The surface this antibody Fv covers on its target, a UPF0033 domain-containing protein, runs from the face of a helix across several loops to the edge of a sheet. The heavy chain sits over the helix and the loop before it, while the light chain reaches the other loops and the strands. Every structure and every change in binding described here is a computed prediction that no measurement has confirmed.

Target: MTEKLDITGKVCPFCVLSVDQKLKTMQTGDTLTVLCDHGSAATGSIPEYAEMKGWKSSVKLIEHGLWEIIITKS

Starting Fv: VH: EVQLVQSGAEVKKPGSSVKVSCKASGGTFRDLFISWVRQAPGQGLEWMGGIDAEYGMANYAQKFQGRVTITADESTSTAYMELSSLRSEDTAVYYCARLVIPGDSIGIWGQGTLVTVSS VL: NFMLTQPHSVSESPGKTVTISCTRSSGSIGLSIFYWYQQRPGSAPTTVIYRSTRRPSGVPDRFSGSIDSSSNSASLTISGLKTEDEADYYCQSLDNSTDEKVFGGGTKLTVL

The predicted pose of the binder on its target:
């Protein structure tokens, strides 16, 4: 299943914490789409969190100052 | 509709503390990041800090580190900002504000709380 | 750390167009996002632009925001000026190095 999380406006470290807490409510095989407007979180901290869990992630800049991160809980 | 309602105006002596409340209604409090912004008379807006209501954890502008404490009470859907060691230059209107999220319509600001510091 | 510089004041006639600049003093504007706030006299601010170019619901489409990387600035443009647009306007961005929110100094718009 695909779920969405909007973390725009959050600052460090709450971006990763929000992602972590949301993914804990989800099942293996589910996909989370994260909207983030914090560049270092979107391109660094969040993908690193996914890598540490062994889950796939992808990051896309969808417009100026806004990133979409897709994480598959595997 | 989400609203932020602040406590009333206060008059304080130098050296004292003030605690301003910000009650959220019409939404889910735990999903909010609530910022505190002040505006001295005739001056611009200045960010003081904010709190993630979900985690109850605050961050602060370096200028205010050590003098400001921001807290949240989920049971009452209320955030608080306490500023200590007040000086005359702390006279300002203090606002709480929630951040705008994509796809949703309006950033929400409280009505402001005037704090006057005078001898 | 950087500052956001806005013109101190601007004025223009009803029906005309005004543009308010917000220039970052040091470092590249990069991927930073900008917000614009309107504050009428005696009132709390309201958000008129978020994420640099978007209008919240309920904000008239005569308000628009833009980014110009070559001038290292963001801009708020108000077309078809109305007397109700007379207000102070603030830009705001995030300082990624400190995670602090930085406001511009504000611009007083007079509609004559």
């Amino acid at each position: 299943m695909t779920e969405k999380l909007d973390i725009t406006g959050k600052v460090c470290p709450f971006c990763v914490l929000s992602v972590d807490q949301k993914l804990k409510t989800m099942q293996t095989g589910d996909t989370l789409t994260v909207l983030c407007d914090h560049g270092s979180a979107a391109t660094g901290s969040i993908p690193e969190y996914a890598e540490m869990k062994g889950w796939k992630s992808s990051v896309k800049l969808i417009e100026h100052g806004l990133w979409e991160i897709i994480i598959t809980k595997s | 509709e989400v609203q932020l309602v602040q406590s009333g105006a206060e008059v304080k002596k130098p050296g004292s503390s003030v605690k301003v409340s910000c009650k959220a209604s019409g939404g889910t409090f735990r999903d909010l990041f609530i910022s505190w912004v002040r505006q001295a008379p005739g001056q611009g807006l200045e960010w003081m800090g904010g709190i993630d209501a979900e985690y109850g954890m605050a961050n602060y502008a370096q200028k205010f580190q050590g003098r400001v404490t921001i807290t949240a009470d989920e049971s009452t859907s209320t955030a608080y900002m306490e500023l200590s060691s007040l000086r005359s230059e702390d006279t300002a209107v203090y606002y709480c504000a929630r951040l705008v999220i994509p796809g949703d319509s309006i950033g929400i600001w409280g009505q402001g709380t005037l704090v006057t510091v005078s001898s | 750390n950087f500052m956001l510089t806005q013109p101190h004041s601007v004025s223009e006639s009803p029906g005309k167009t005004v543009t308010i600049s917000c220039t970052r003093s040091s470092g590249s504007i990069g991927l930073s996002i900008f917000y614009w706030y309107q504050q009428r006299p005696g009132s709390a601010p309201t958000t008129v632009i978020y994420r640099s170019t978007r209008r919240p619901s309920g904000v008239p489409d005569r308000f628009s925001g833009s980014i110009d990387s070559s001038s290292n600035s963001a801009s708020l443009t108000i077309s078809g000026l109305k007397t109700e647009d007379e207000a102070d306007y603030y830009c705001q961005s995030l300082d990624n190095s400190t995670d602090e929110k930085v406001f511009g100094g504000g611009t007083k718009l007079t509609v004559l």

Numbering is sequential along each chain and follows no antibody scheme. Binder residues are marked heavy or light, and unmarked residues belong to the target. Each mutant is made from the best design so far, the incumbent, and compared with it.

If Y to S at position 55 is built into the heavy chain, the target is predicted to find the Fv a looser partner. Heavy Y55 lies against F14, L17 and Q21 on the helix and hydrogen-bonds to the backbone of L17 and S18. The mutant cannot be placed reliably, but serine is presumably too small to cover this patch.

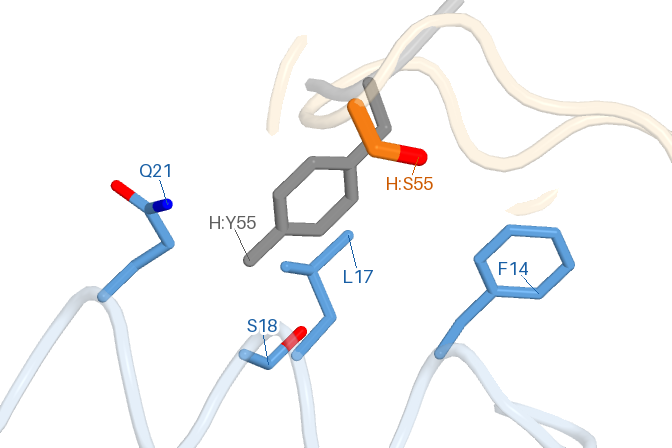
Heavy Y to S at position 55 is shown beside F14, L17, S18 and Q21, with the old side chain gray, the new one orange and target residues blue. Each close-up shows one of several predicted models, with close polar atoms joined by dashes; the text goes by what most predictions agree on, which may be fewer bonds.

Heavy M to I at position 57 is a computed step back from the incumbent. The flexible methionine rests on F14. A branched isoleucine may fit less easily here, though there is no dependable pose to check.

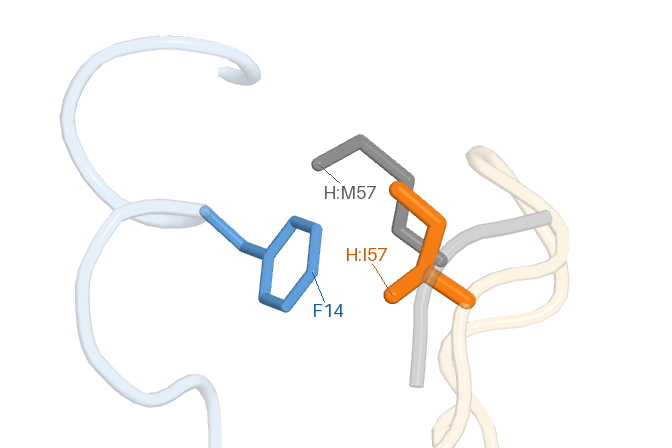
Heavy M to I at position 57 is shown beside F14.

With the incumbent as baseline, heavy M to Y at position 57 lowers predicted affinity. A ring could in principle pair with F14, but the geometry is again uncertain, leaving the loss unexplained. The methionine stays.

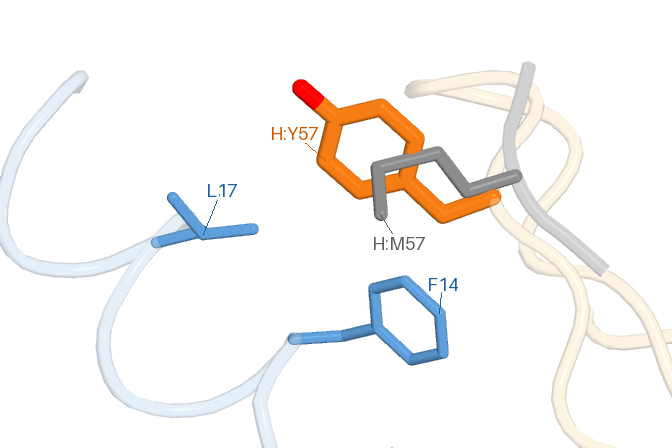
Heavy M to Y at position 57 is shown beside F14 and L17.

The calculations indicate that heavy Y to F at position 55 favors complex formation. The ring keeps F14, L17 and Q21 and lies against S18, giving up the backbone hydrogen bonds. Meanwhile heavy E54 gains a hydrogen bond to S18, and light D99 meets C12. Taken with the serine result, this suggests that the ring matters and the hydroxyl is dispensable. The swap is carried forward.

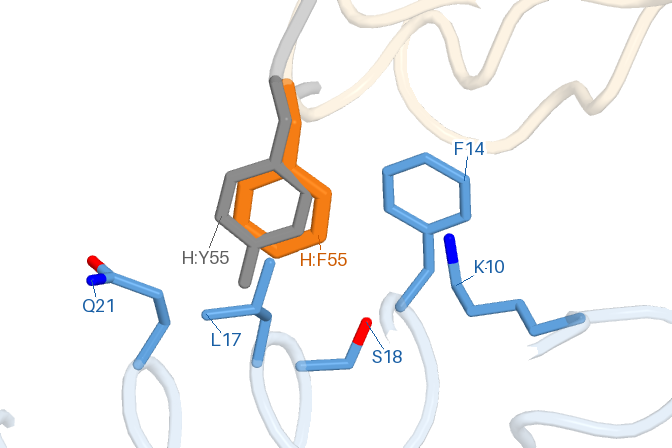
Heavy Y to F at position 55 is shown beside K10, F14, L17, S18 and Q21.

Light I to G at position 33 is expected to leave the Fv binding far more tightly. The isoleucine presses on D37 and G65, whereas glycine only grazes H64 and G65. Around it, light L31 leaves W67 to settle on G39 with a backbone-to-backbone hydrogen bond, and light I29 replaces light S32 in bonding to H64 through its backbone. Removing the side chain seems to let the loop seat better. This mutant becomes the incumbent.

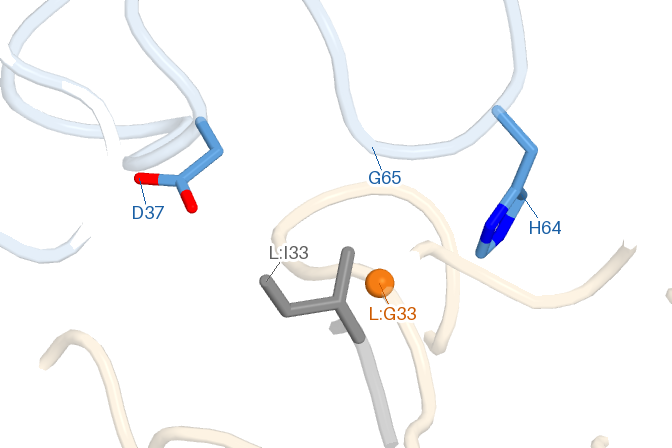
Light I to G at position 33 is shown beside D37, H64 and G65.

Put G to L at position 33 into the light chain, and the modelled Fv is a far looser partner. Leucine touches D37, H64 and G65, but light L31 returns to W67, both new hydrogen bonds vanish, and heavy F33 loses V11. Bulk here apparently costs the loop more than its own contacts repay, so glycine stays.

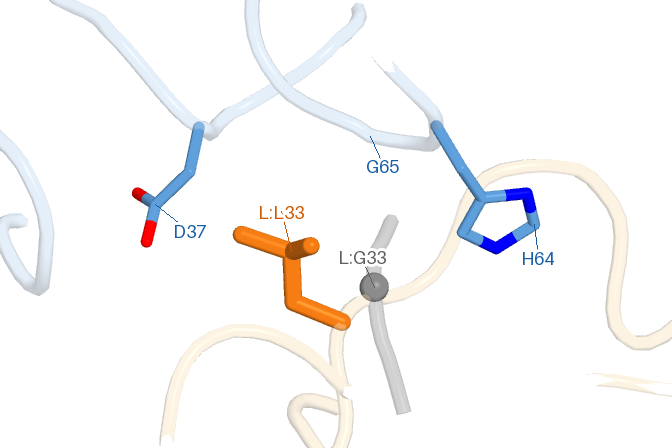
Light G to L at position 33 is shown beside D37, H64 and G65.

Light L to F at position 94 is a predicted regression from the incumbent. Leucine touches both V11 and H38, while phenylalanine keeps only H38, and an added contact between light R54 and E63 does not compensate. The flat ring probably fits less well between the two target loops.

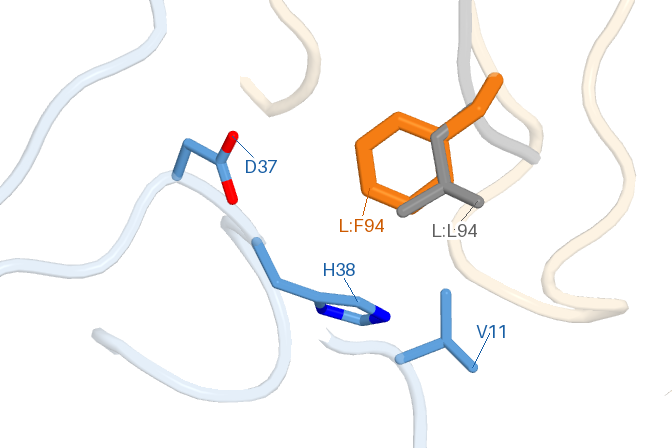
Light L to F at position 94 is shown beside V11, D37 and H38.

Relative to the incumbent, heavy F to V at position 33 raises computed affinity. Phenylalanine lies on V11 and F14, whereas valine scarcely reaches G9 and K10, and light D99 stops packing against C12. These losses do not explain the gain, although relief of crowding is conceivable. The valine is kept.

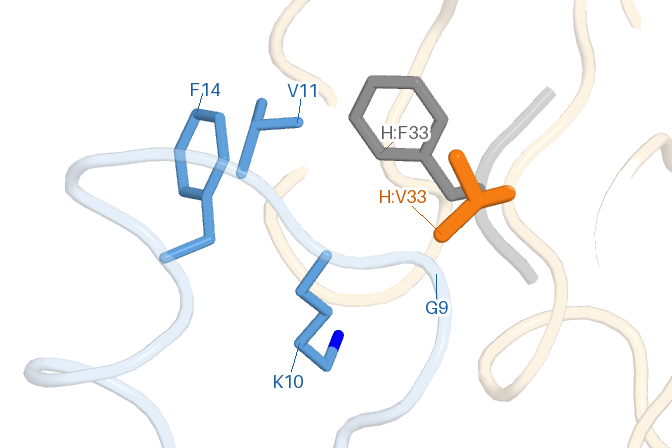
Heavy F to V at position 33 is shown beside G9, K10, V11 and F14.

In the calculations, heavy D to A at position 52 strongly disfavors the complex. Alanine still touches F14 but cannot make the aspartate's salt bridge to K10, and light D99 loses its hydrogen bond to the C12 backbone. The missing charge pair is the likeliest cause.

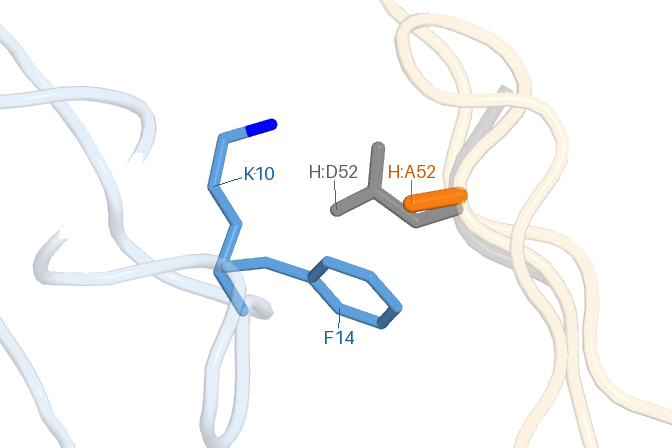
Heavy D to A at position 52 is shown beside K10 and F14.

Heavy V to T at position 100 is expected to leave binding about as tight as before. The two side chains are nearly the same shape and both rest on T8 and G9, so this spot seems to tolerate a hydroxyl. The incumbent stands.

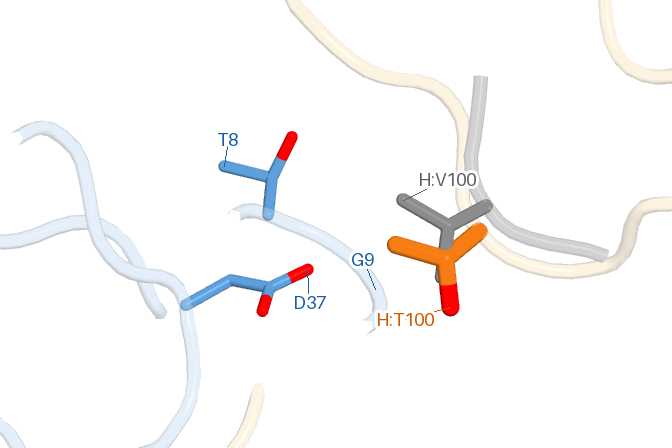
Heavy V to T at position 100 is shown beside T8, G9 and D37.

If the light chain takes D to I at position 99, the target is predicted to hold it more loosely. Aspartate touches V11 and hydrogen-bonds to H38 and the C12 backbone. Isoleucine keeps only the V11 contact, which suggests that the polar bonds are what make this position useful.

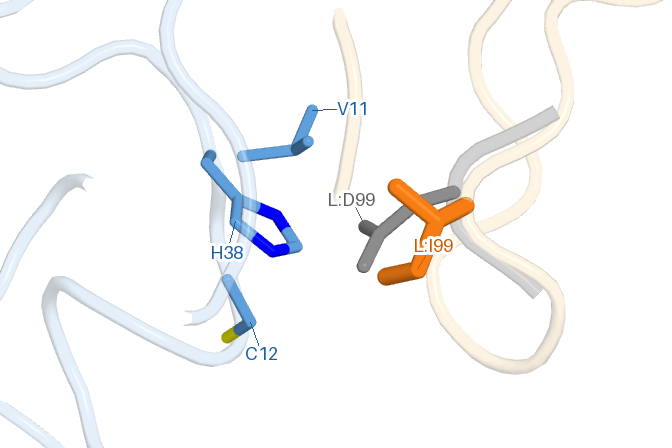
Light D to I at position 99 is shown beside V11, C12 and H38.

Light R to I at position 51 registers as essentially no computed change, and is not adopted. Isoleucine gives up the salt bridge to E63 but still covers G65 and L66. New hydrogen bonds from light T53 to E63 and light Y35 to D37 may offset that loss and a broken bond between light D99 and C12.

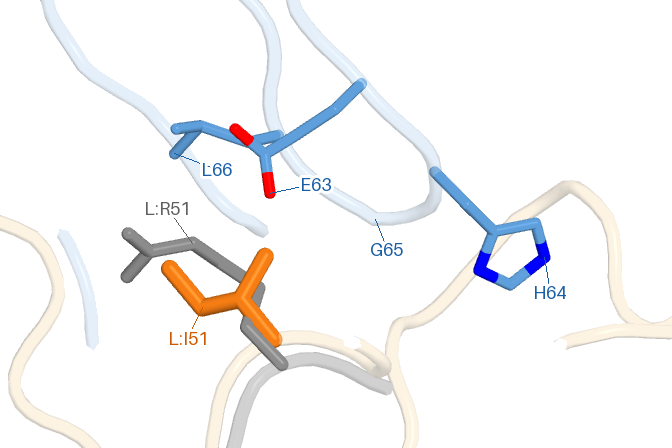
Light R to I at position 51 is shown beside E63, H64, G65 and L66.

Against the same baseline, light R to G at position 51 sharply lowers predicted affinity. Now the packing on G65 and L66 goes along with the salt bridge. Light F34 and light S52 also lose contacts with H64, and new backbone bonds from light G33 to D37 and G65 do not rescue the mutant. Set beside isoleucine, glycine implies that bulk matters more here than charge.

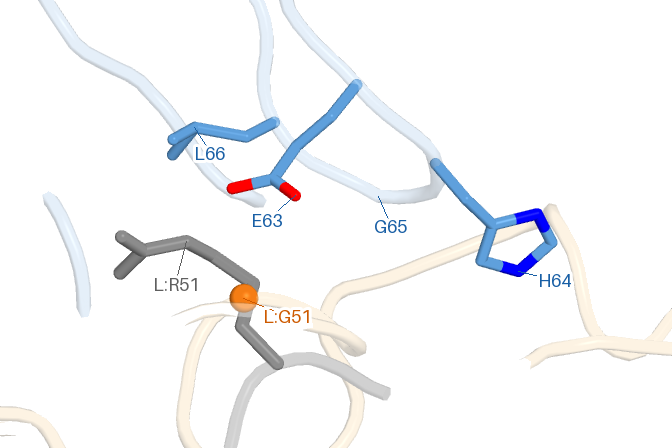
Light R to G at position 51 is shown beside E63, H64, G65 and L66.

The calculations find heavy D to N at position 104 roughly neutral toward complex formation. Neither residue makes a lasting contact with the target, which probably explains why the charge matters so little. The aspartate stays.

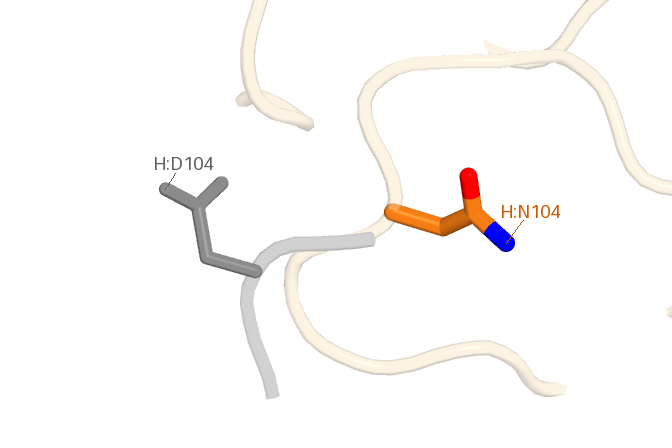
Heavy D to N at position 104 is shown with the old binder laid onto the new pose and no target residue close enough to draw.

Heavy M to I at position 57, made on the present incumbent, is expected to leave binding about as tight. Both side chains rest on F14, and methionine is retained. The same swap hurts the starting design, so its effect seems to depend on the surrounding residues, though no single intervening swap can be credited.

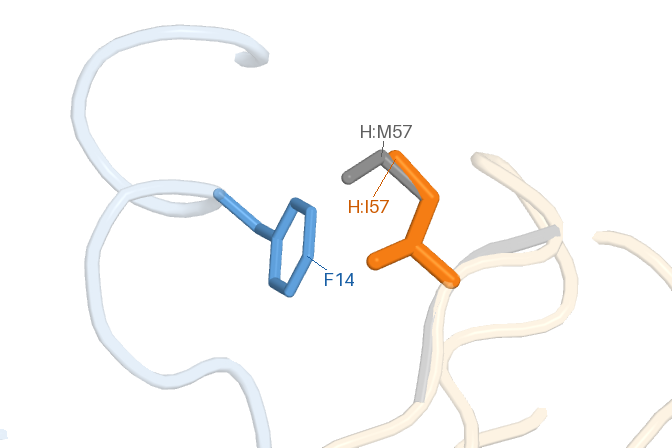
Heavy M to I at position 57 is shown beside F14.

With heavy D to V at position 52, the target meets a far looser partner in the model. Valine touches both K10 and F14, but the salt bridge is gone, as are light-chain contacts with C12, G39 and G65. Since alanine fares similarly, nonpolar contact appears to be no substitute for a carboxylate facing the lysine.

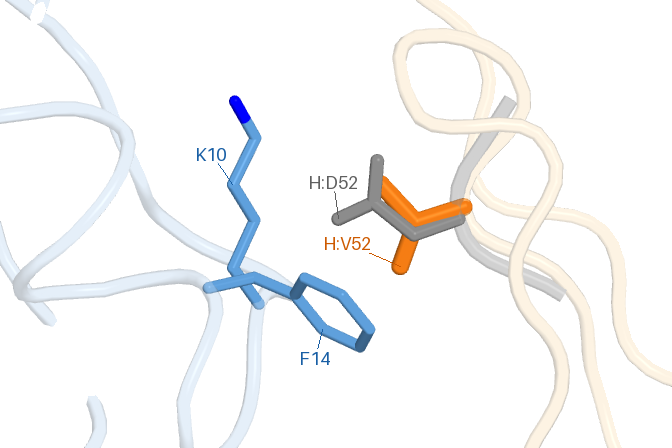
Heavy D to V at position 52 is shown beside K10 and F14.

Heavy V to N at position 100 brings no appreciable predicted change from the incumbent. Asparagine keeps G9 and lets go of T8, suggesting that the T8 contact contributes little. Valine remains.

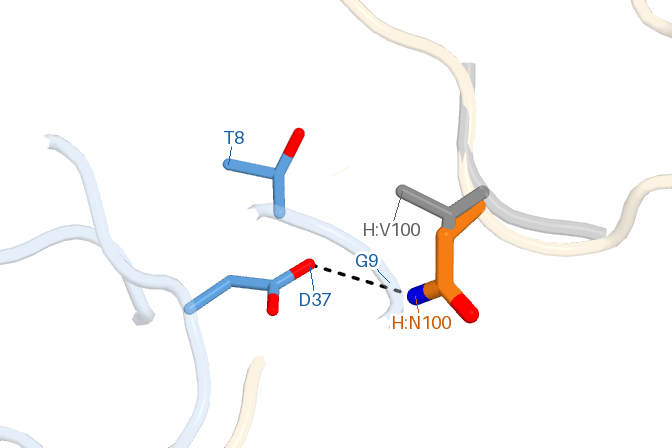
Heavy V to N at position 100 is shown beside T8, G9 and D37.

The best design of the series carries heavy Y to F at position 55, light I to G at position 33 and heavy F to V at position 33. It is predicted to bind far better than the start, and its interface is modelled with confidence.

Best Fv: VH: EVQLVQSGAEVKKPGSSVKVSCKASGGTFRDLVISWVRQAPGQGLEWMGGIDAEFGMANYAQKFQGRVTITADESTSTAYMELSSLRSEDTAVYYCARLVIPGDSIGIWGQGTLVTVSS VL: NFMLTQPHSVSESPGKTVTISCTRSSGSIGLSGFYWYQQRPGSAPTTVIYRSTRRPSGVPDRFSGSIDSSSNSASLTISGLKTEDEADYYCQSLDNSTDEKVFGGGTKLTVL

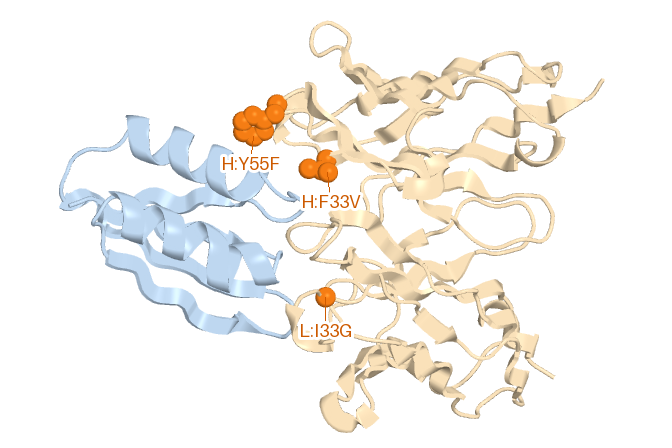
The whole complex is shown with the target pale blue, the binder pale orange and the side chains that differ from the start as orange spheres.

On the heavy side, the predictions favor an acid at position 52 to pair with K10, which heavy E54 also engages, and a plain aromatic ring at position 55 over F14, L17 and Q21. Methionine is the safest residue tried at heavy 57, and valine is preferred to phenylalanine at heavy 33. Heavy 100 and 104 tolerate the swaps tried.

On the light side, they favor glycine at position 33, apparently so that the neighboring backbone can reach G39 and H64. They also favor a substantial side chain at light 51 against G65 and L66, leucine at light 94 between V11 and H38, and aspartate at light 99 to bond with C12 and H38. The costliest predicted changes, and so the ones to avoid, are making heavy 52 nonpolar, stripping the side chain from light 51 and adding bulk at light 33.